# Shaping a nanobody against a DUF3181 family protein

The target is a DUF3181 family protein from Cyanophyceae, possibly a single domain of it.

Target sequence: MSYSAPIEAIESLAANIGEAVYMDVAKWHLYLNDAKLHTLVAQRLYPIVEDDRISTSEINRVLQDIPIPLGAGRQQVPLLALIPETCINSLIRVLEDFQESF

Starting nanobody: QVQLVESGGGLVQAGGSLRLSCAASGAISGLHAMTWFRQAPGKEREFVAAVTGENGRATYLPSVKGRFTISRDNAKNTVYLQMSSLKPEDTAVYYCGGLSLPGGRVFYIKIYWGQGTQVTVSS

A model of the two together, with the target as the first chain:
């Protein structure tokens, strides 16, 4: 199996995602690195960068499939439901910049 | 702190439509998103739809996408769920939920629930 997602590449992508994407809380932004979601999101998005499938549609699909637990964890919402649309545009740029570094 | 009151449930035949309303009051300035969940007998409460912010994106459970529309009226602090093409599988108690994300270092999403409104879809 020649495919790999080396830890250093994932950590680099996660750092950039974590500083660029946030969830709004009233007048305050909770960035993905502070929520400790940036590595998971990087891992899930890495294949669309590698396969040259960066798009709003693909990003939305990936974020839709990441469940975020509520309260005691019996219920969940998709991560996409917590992410402002402006962050999707920022995420596209982060992924495209990361792809250029291949 | 946050009060949520659902209305608009009822009995409807398959293929029919209903509009659910959820009026929010109290300390609502801290709510990040408004949601709808549903719970069928013997099942866990499941996500149906969410909308964030004043002009936020709507997100849906895949099985209801295209049939249900979530919207909000910020002037009335009310969120709606327009349900169309209803199926017997949509029968459930529908709950409005308000999501409050933390302002600190610990990531924890608090949810405020309404009392629920019954939707029954007969064949």
């Amino acid at each position: 199996m020649s495919y790999s997602a080396p830890i250093e590449a994932i950590e680099s992508l996660a750092a950039n995602i974590g500083e660029a994407v946030y969830m709004d809380v009233a007048k305050w932004h909770l960035y993905l690195n502070d929520a400790k979601l940036h590595t998971l999101v990087a891992q899930r998005l890495y294949p669309i960068v590698e396969d040259d499938r960066i798009s709003t549609s693909e990003i939305n699909r990936v974020l839709q499939d990441i469940p975020i637990p509520l309260g005691a964890g019996r219920q969940q919402v998709p991560l996409l439901a917590l992410i402002p649309e402006t962050c999707i545009n920022s995420l596209i740029r982060v992924l495209e910049d990361f792809q250029e570094s291949f | 702190q946050v009060q949520l009151v659902e209305s608009g449930g009822g009995l409807v035949q398959a293929g029919g439509s209903l509009r659910l309303s959820c009026a929010a009051s109290g300390a609502i300035s801290g709510l990040h998103a408004m949601t709808w969940f549903r719970q069928a007998p013997g099942k866990e409460r499941e996500f149906v739809a969410a909308v964030t912010g004043e002009n936020g994106r709507a997100t849906y459970l895949p099985s209801v996408k295209g049939r249900f529309t979530i919207s909000r009226d910020n002037a009335k602090n009310t969120v709606y769920l327009q349900m169309s093409s209803l199926k017997p599988e949509d029968t459930a108690v529908y709950y409005c939920g308000g999501l409050s994300l933390p302002g600190g270092r610990v990531f924890y999403i608090k949810i405020y629930w309404g009392q629920g409104t019954q939707v029954t879809v007969s064949s």

The site is largely hydrophobic, centered on target M23 to L37 and I68 to I83. Numbering runs sequentially along each chain, not by an antibody scheme, and residues belong to the binder unless marked as the target's. All structures and binding effects here are computed, not measured.

## Trial 1

Problem: T52 in CDR2 grazes target A81 and L82, while Y108 and I111 in CDR3 rest on target G71 and L70, respectively. What do T52I, Y108E and I111V do?

Solution: Predicted binding is greatly reduced, and the starting design stays. No reliable pose emerges. A new charge at 108 or a shorter side chain at 111 may loosen the fit against the target's loop.

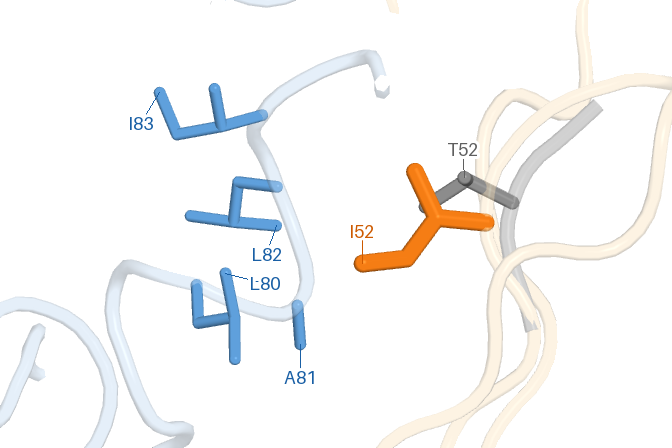
T52I overlaid on the earlier pose near target L80 to I83, with the old side chain gray, the new one orange and target residues blue. Throughout, dashed lines are the polar contacts of just the one model drawn; only those that persist from model to model count as bonds in the text.

## Trial 2

Problem: In CDR3, G103 grazes target W28. I109 packs against target I68 and L70 and hydrogen-bonds, backbone to backbone, with target G71. How do G103V and I109H fare?

Solution: The pair is computed to be unfavorable and is dropped. V103 meets target W28. H109 keeps the packing but bonds to the backbone of target P69 instead of G71, while F37, F107 and Y108 lose contacts. A polar ring probably suits this hydrophobic spot less than isoleucine does.

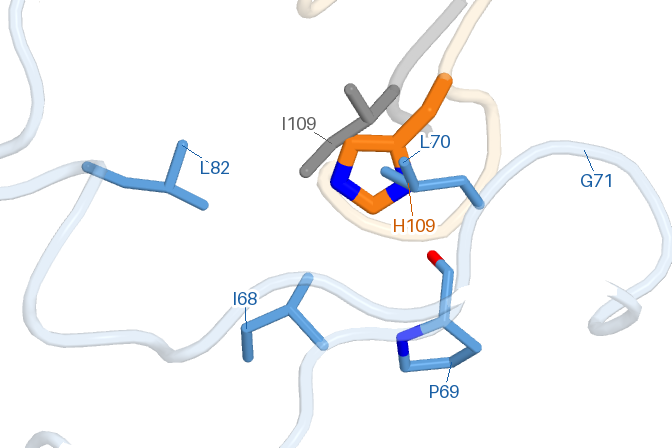
I109H beside target I68 to G71.

## Trial 3

Problem: In CDR3, G104 grazes target W28 and L30, F107 contacts target M23, L30, A35, L37 and I68, and Y108 touches target G71. What follows from G104Y, F107L and Y108T?

Solution: Predicted binding is essentially unchanged, so the starting design stays. Y104 only brushes target L30, T108 has no stable contact, and L107 keeps the old partners except target L37. Aromatic rings at 107 and 108 appear dispensable.

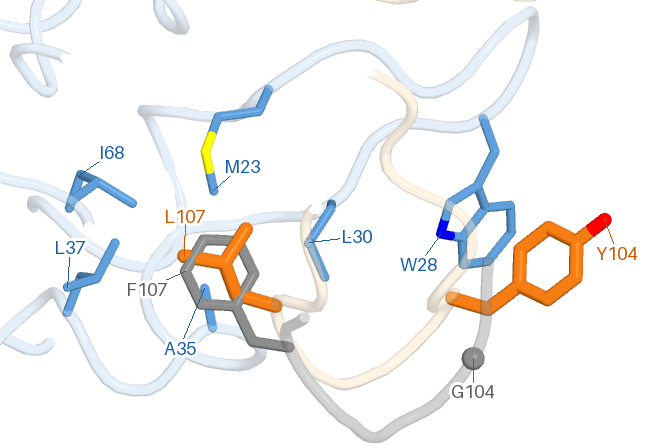
F107L and G104Y near target M23, W28, L30 and A35.

## Trial 4

Problem: H32 in CDR1 contacts target M23, D24 and L82, hydrogen-bonding to the backbones of target D24 and L82. P102 in CDR3 skims target V25. What do H32Y and P102A do?

Solution: They leave predicted binding about unchanged and are not kept. Y32 still touches target D24 and L82 but lacks the hydrogen bonds, and A102 makes no lasting contact. New packing between L101 and target L30 may offset the losses.

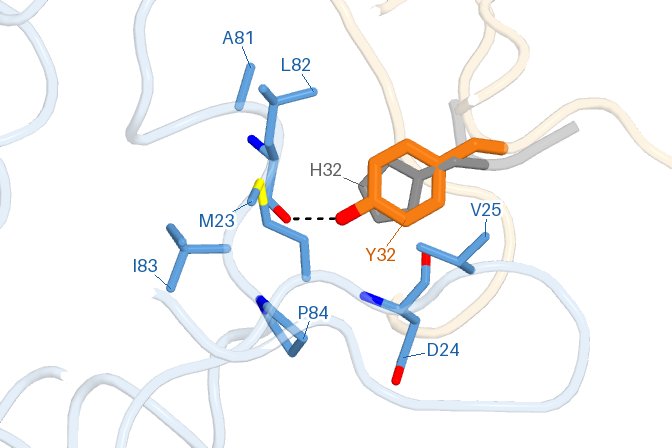
H32Y beside target M23, D24 and L82.

## Trial 5

Problem: In CDR2, R57 lies against target L80 and hydrogen-bonds to the backbones of target L80 and I83, while T59 contacts target P78 and A81. G103 skims target W28. How do R57V, T59L and G103L fare?

Solution: The set is computed to be highly unfavorable and is discarded. There is no dependable pose. Valine's side chain cannot replace arginine's hydrogen bonds, a plausible cause, though the other changes may contribute.

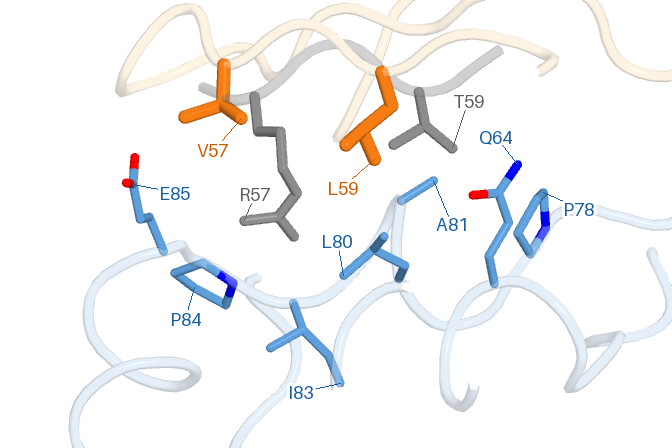
T59L and R57V near target P78, L80, A81 and I83.

## Trial 6

Problem: N55 in CDR2 has no stable contact, while R57 bonds to the target backbone at L80 and I83. What happens with N55D and R57F?

Solution: Predicted binding is sharply reduced, and neither is kept. The binder cannot be placed reliably. Suspicion falls on R57F, since a phenyl ring offers backbone carbonyls no hydrogen-bond donor.

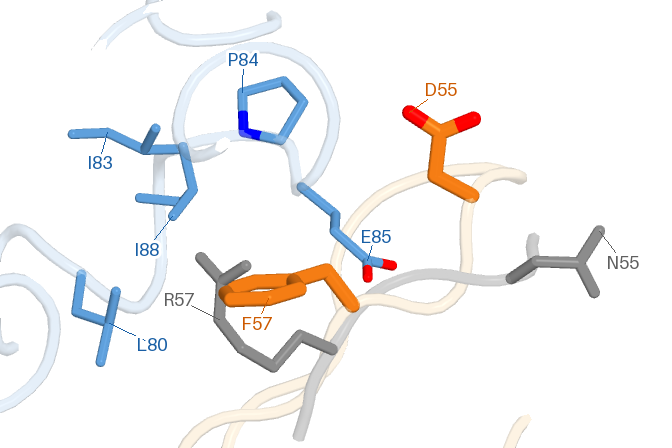
R57F and N55D near target L80, I83 and E85.

## Trial 7

Problem: T52 lightly touches target A81 and L82, and P102 skims target V25. What is the effect of T52I with P102A?

Solution: Predicted binding is improved, making this the best design so far. I52 packs against target L82, I83 and P84, while A102 has no stable contact. Better hydrophobic packing at 52 is the likely reason, although T52I is not tested alone. This also points to the CDR3 changes as the trouble in trial 1.

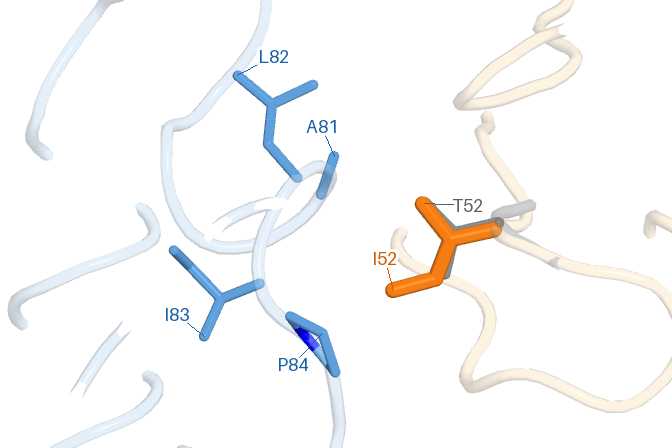
T52I beside target A81 to P84.

## Trial 8

Problem: In CDR3, G103 and R105 currently lack stable contacts, and F107 touches target M23, L30, A35, L37 and I68. What do G103Y, R105G and F107L do?

Solution: The combination is computed to be favorable and is carried forward. Y103 lies against target W28, L30 and D34 and hydrogen-bonds to the backbone of target D34. G105 has no stable partner, and L107 retains only target M23 and L30. Tyrosine's ring and hydroxyl plausibly supply the gain, but its share is not isolated.

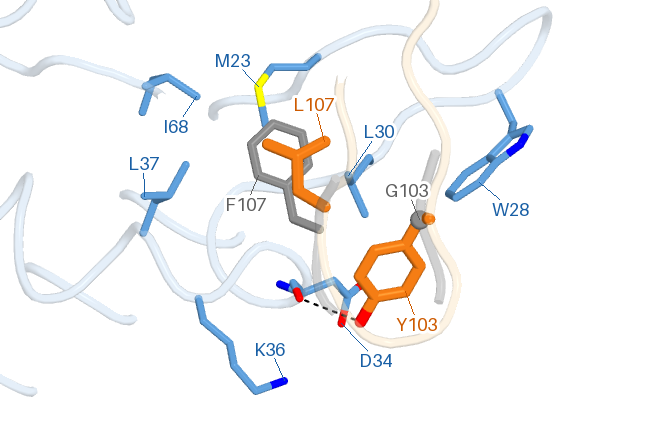
F107L and G103Y near target M23, W28, L30 and D34.

## Trial 9

Problem: E54 and N55 in CDR2 and K110 in CDR3 make no lasting target contact. How do E54S, N55D and K110H fare?

Solution: Predicted binding is roughly unchanged, and the set is not adopted. S54 hydrogen-bonds to target D24. D55 touches target P84 and E85, bonding to the latter's backbone, while I52 trades target P84 for A81. The new bonds may only repay the cost of displacing water.

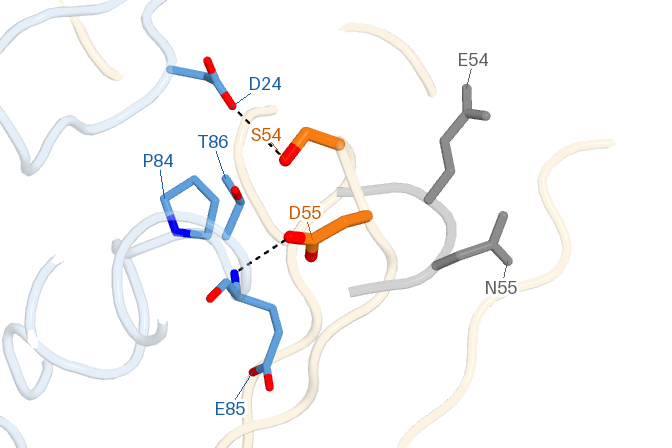
N55D and E54S near target D24, P84 and E85.

## Trial 10

Problem: I52 sits against target L82, I83 and P84, G105 has no stable contact, and Y108 touches target G71. What follows from I52Y, G105E and Y108S?

Solution: Predicted binding is greatly reduced, so the best design so far stands. No trustworthy pose results. Tyrosine may be too bulky where isoleucine fits, though the CDR3 changes could also matter.

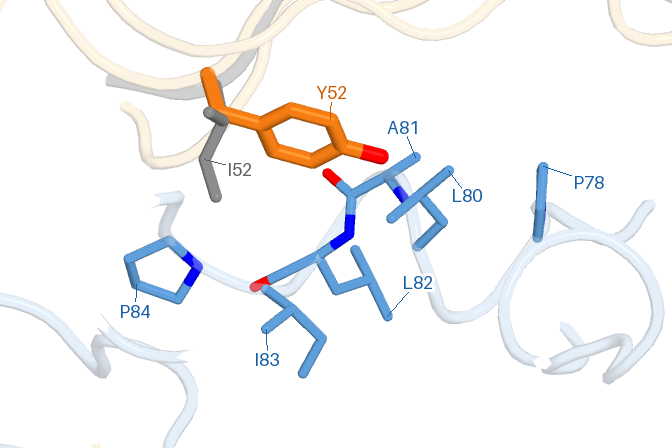
I52Y overlaid on the earlier pose near target L82, I83 and P84.

## Trial 11

Problem: R57 bonds to the target backbone at L80 and I83 and now forms a salt bridge with target E85. Y103 contacts target W28, L30 and D34. What do R57F and Y103Q do?

Solution: They are computed to be strongly unfavorable and are dropped. F57 touches target L80 and E85 without hydrogen bonds or a salt bridge, and Q103 keeps only target W28. Losses at either position could explain the result.

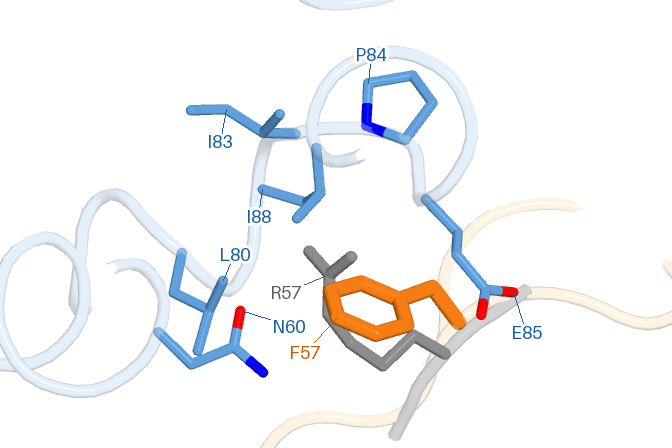
R57F beside target L80, I83 and E85.

## Trial 12

Problem: In CDR3, L101 contacts target M23 and V25, L107 target M23 and L30, and I109 target I68, L70, G71 and L82. How do L101Q, L107I and I109V fare?

Solution: Predicted binding is much reduced, and none is kept. The binder shifts: Q101 meets target W28, I107 meets target A35, and V109 retains only target L70 and the bond to target G71. H32 loses its hydrogen bonds. Making this hydrophobic cluster more polar and reshaping it probably unsettles the wider interface.

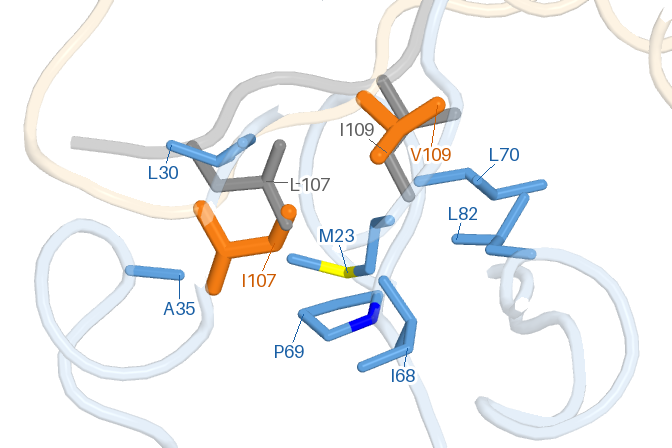
I109V and L107I near target M23, L30, A35, I68 and L70.

## Trial 13

Problem: R57 engages target L80, I83 and E85, L101 touches target M23 and V25, and I111 rests on target L70. What happens with R57W, L101H and I111Y?

Solution: The set is computed to be highly unfavorable and is discarded. Without a reliable pose the cause is uncertain, but losing arginine's bonds and crowding rings into aliphatic positions are both plausible.

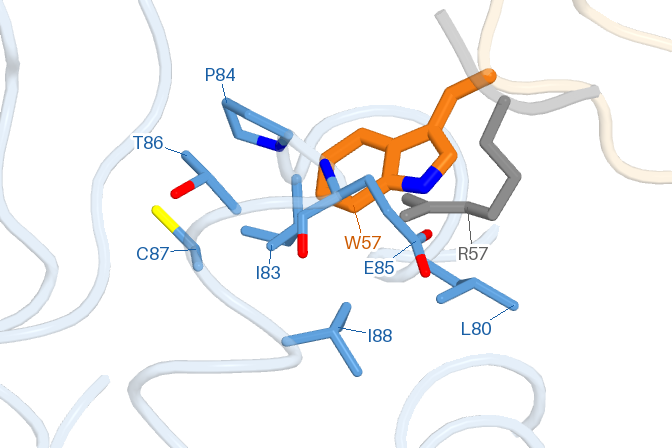
R57W overlaid on the earlier pose near target L80, I83 and E85.

## Trial 14

Problem: E54 and N55 still lack stable contacts. What do E54S and N55D do by themselves?

Solution: Predicted binding is about unchanged, and the pair is not kept. S54 bonds to target D24 and D55 to the backbone of target E85. These gains may be canceled by losses, including R57's salt bridge and Y103's contact with target W28.

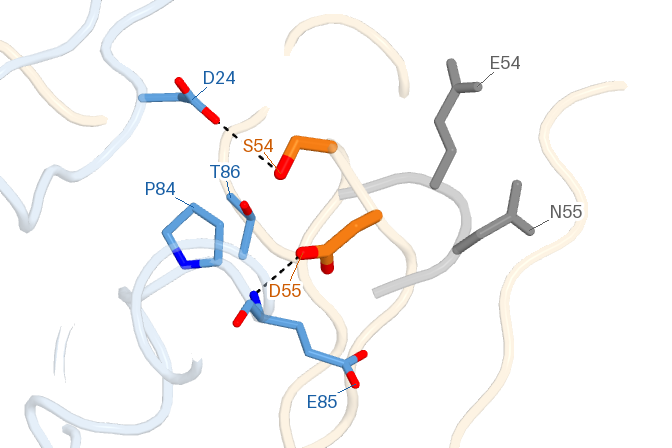
N55D and E54S beside target D24, P84 and E85.

## Trial 15

Problem: H32 contacts target M23, D24 and L82, I52 target L82 to P84, and T59 now target L80 and A81. How do H32W, I52F and T59N fare?

Solution: Predicted binding is severely reduced, and all are dropped. No credible pose is found. As in trial 10, a ring at 52 may be too large, here with a bulky tryptophan competing for room near target L82.

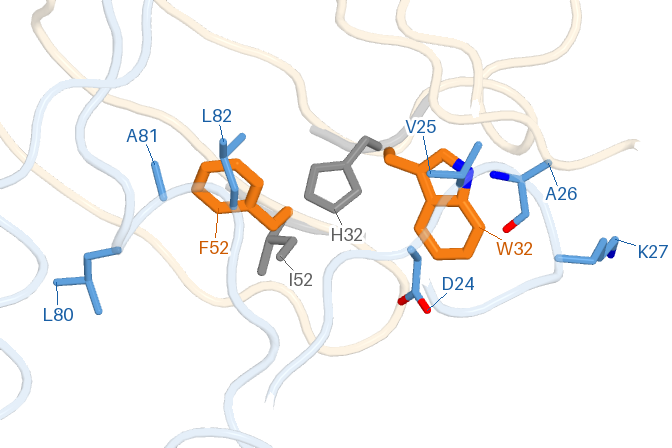
H32W and I52F overlaid on the earlier pose near target D24, A81 and L82.

## Trial 16

Problem: Like E54 and N55, S100 in CDR3 has no lasting target contact. What follows from E54S, N55D and S100E?

Solution: Predicted binding is improved, and this becomes the best design so far. S54 only brushes target D24, and D55 bonds to the backbone of target E85. Comparison with trial 14 singles out S100E as the difference, yet E100 has no stable partner, so the contacts do not explain the gain.

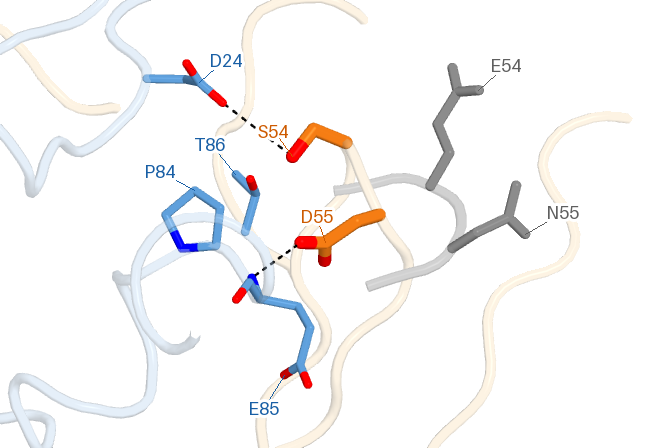
N55D and E54S with target D24 and P84 to T86.

## Trial 17

Problem: Neither G53 in CDR2 nor K110 in CDR3 has a stable target contact. What do G53L and K110H do?

Solution: The pair is computed to be favorable and is kept. Neither new residue holds the target. Elsewhere, I52 regains target P84, L101 meets target D24 and the G105 backbone bonds to target K36, while Y103 loses target W28. The benefit may be indirect, through loop shape.

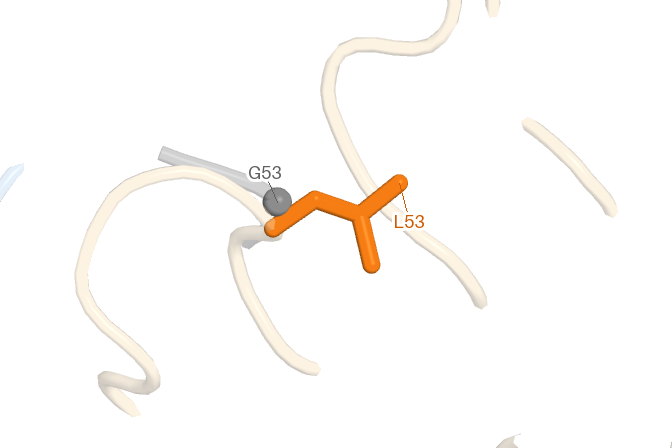
G53L, with no target residue near enough to draw.

## What this target wants from a binder

The best design overall comes from trial 17: QVQLVESGGGLVQAGGSLRLSCAASGAISGLHAMTWFRQAPGKEREFVAAVILSDGRATYLPSVKGRFTISRDNAKNTVYLQMSSLKPEDTAVYYCGGLELAYGGVLYIHIYWGQGTQVTVSS

It carries T52I, G53L, E54S, N55D, S100E, P102A, G103Y, R105G, F107L and K110H. Its predicted binding is greatly improved over the start, and its interface is modelled with confidence.

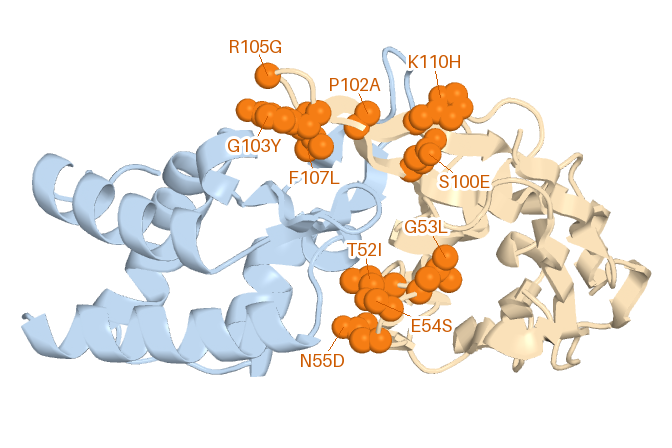
The final complex, with the target pale blue, the binder pale orange and side chains that differ from the start as orange spheres.

In CDR2, the predictions favor isoleucine at 52 against target A81 to P84, and arginine at 57 to bond with the target backbone. In CDR3, they favor tyrosine at 103 beside target L30 and D34, with aliphatic side chains at 101, 109 and 111 covering target M23, V25 and L70. Leucine suffices at 107. H32 spans target M23, D24 and L82, while framework F37, R45, F47 and W113 cover the stretch around target Q75 to P78. Positions without direct contacts, such as 100, can also matter.

The predictions argue against hydrophobic replacements for R57, aromatic rings at 52, and polar residues at 101 or 109. Each of these appears only alongside other changes, so the warnings remain inferences.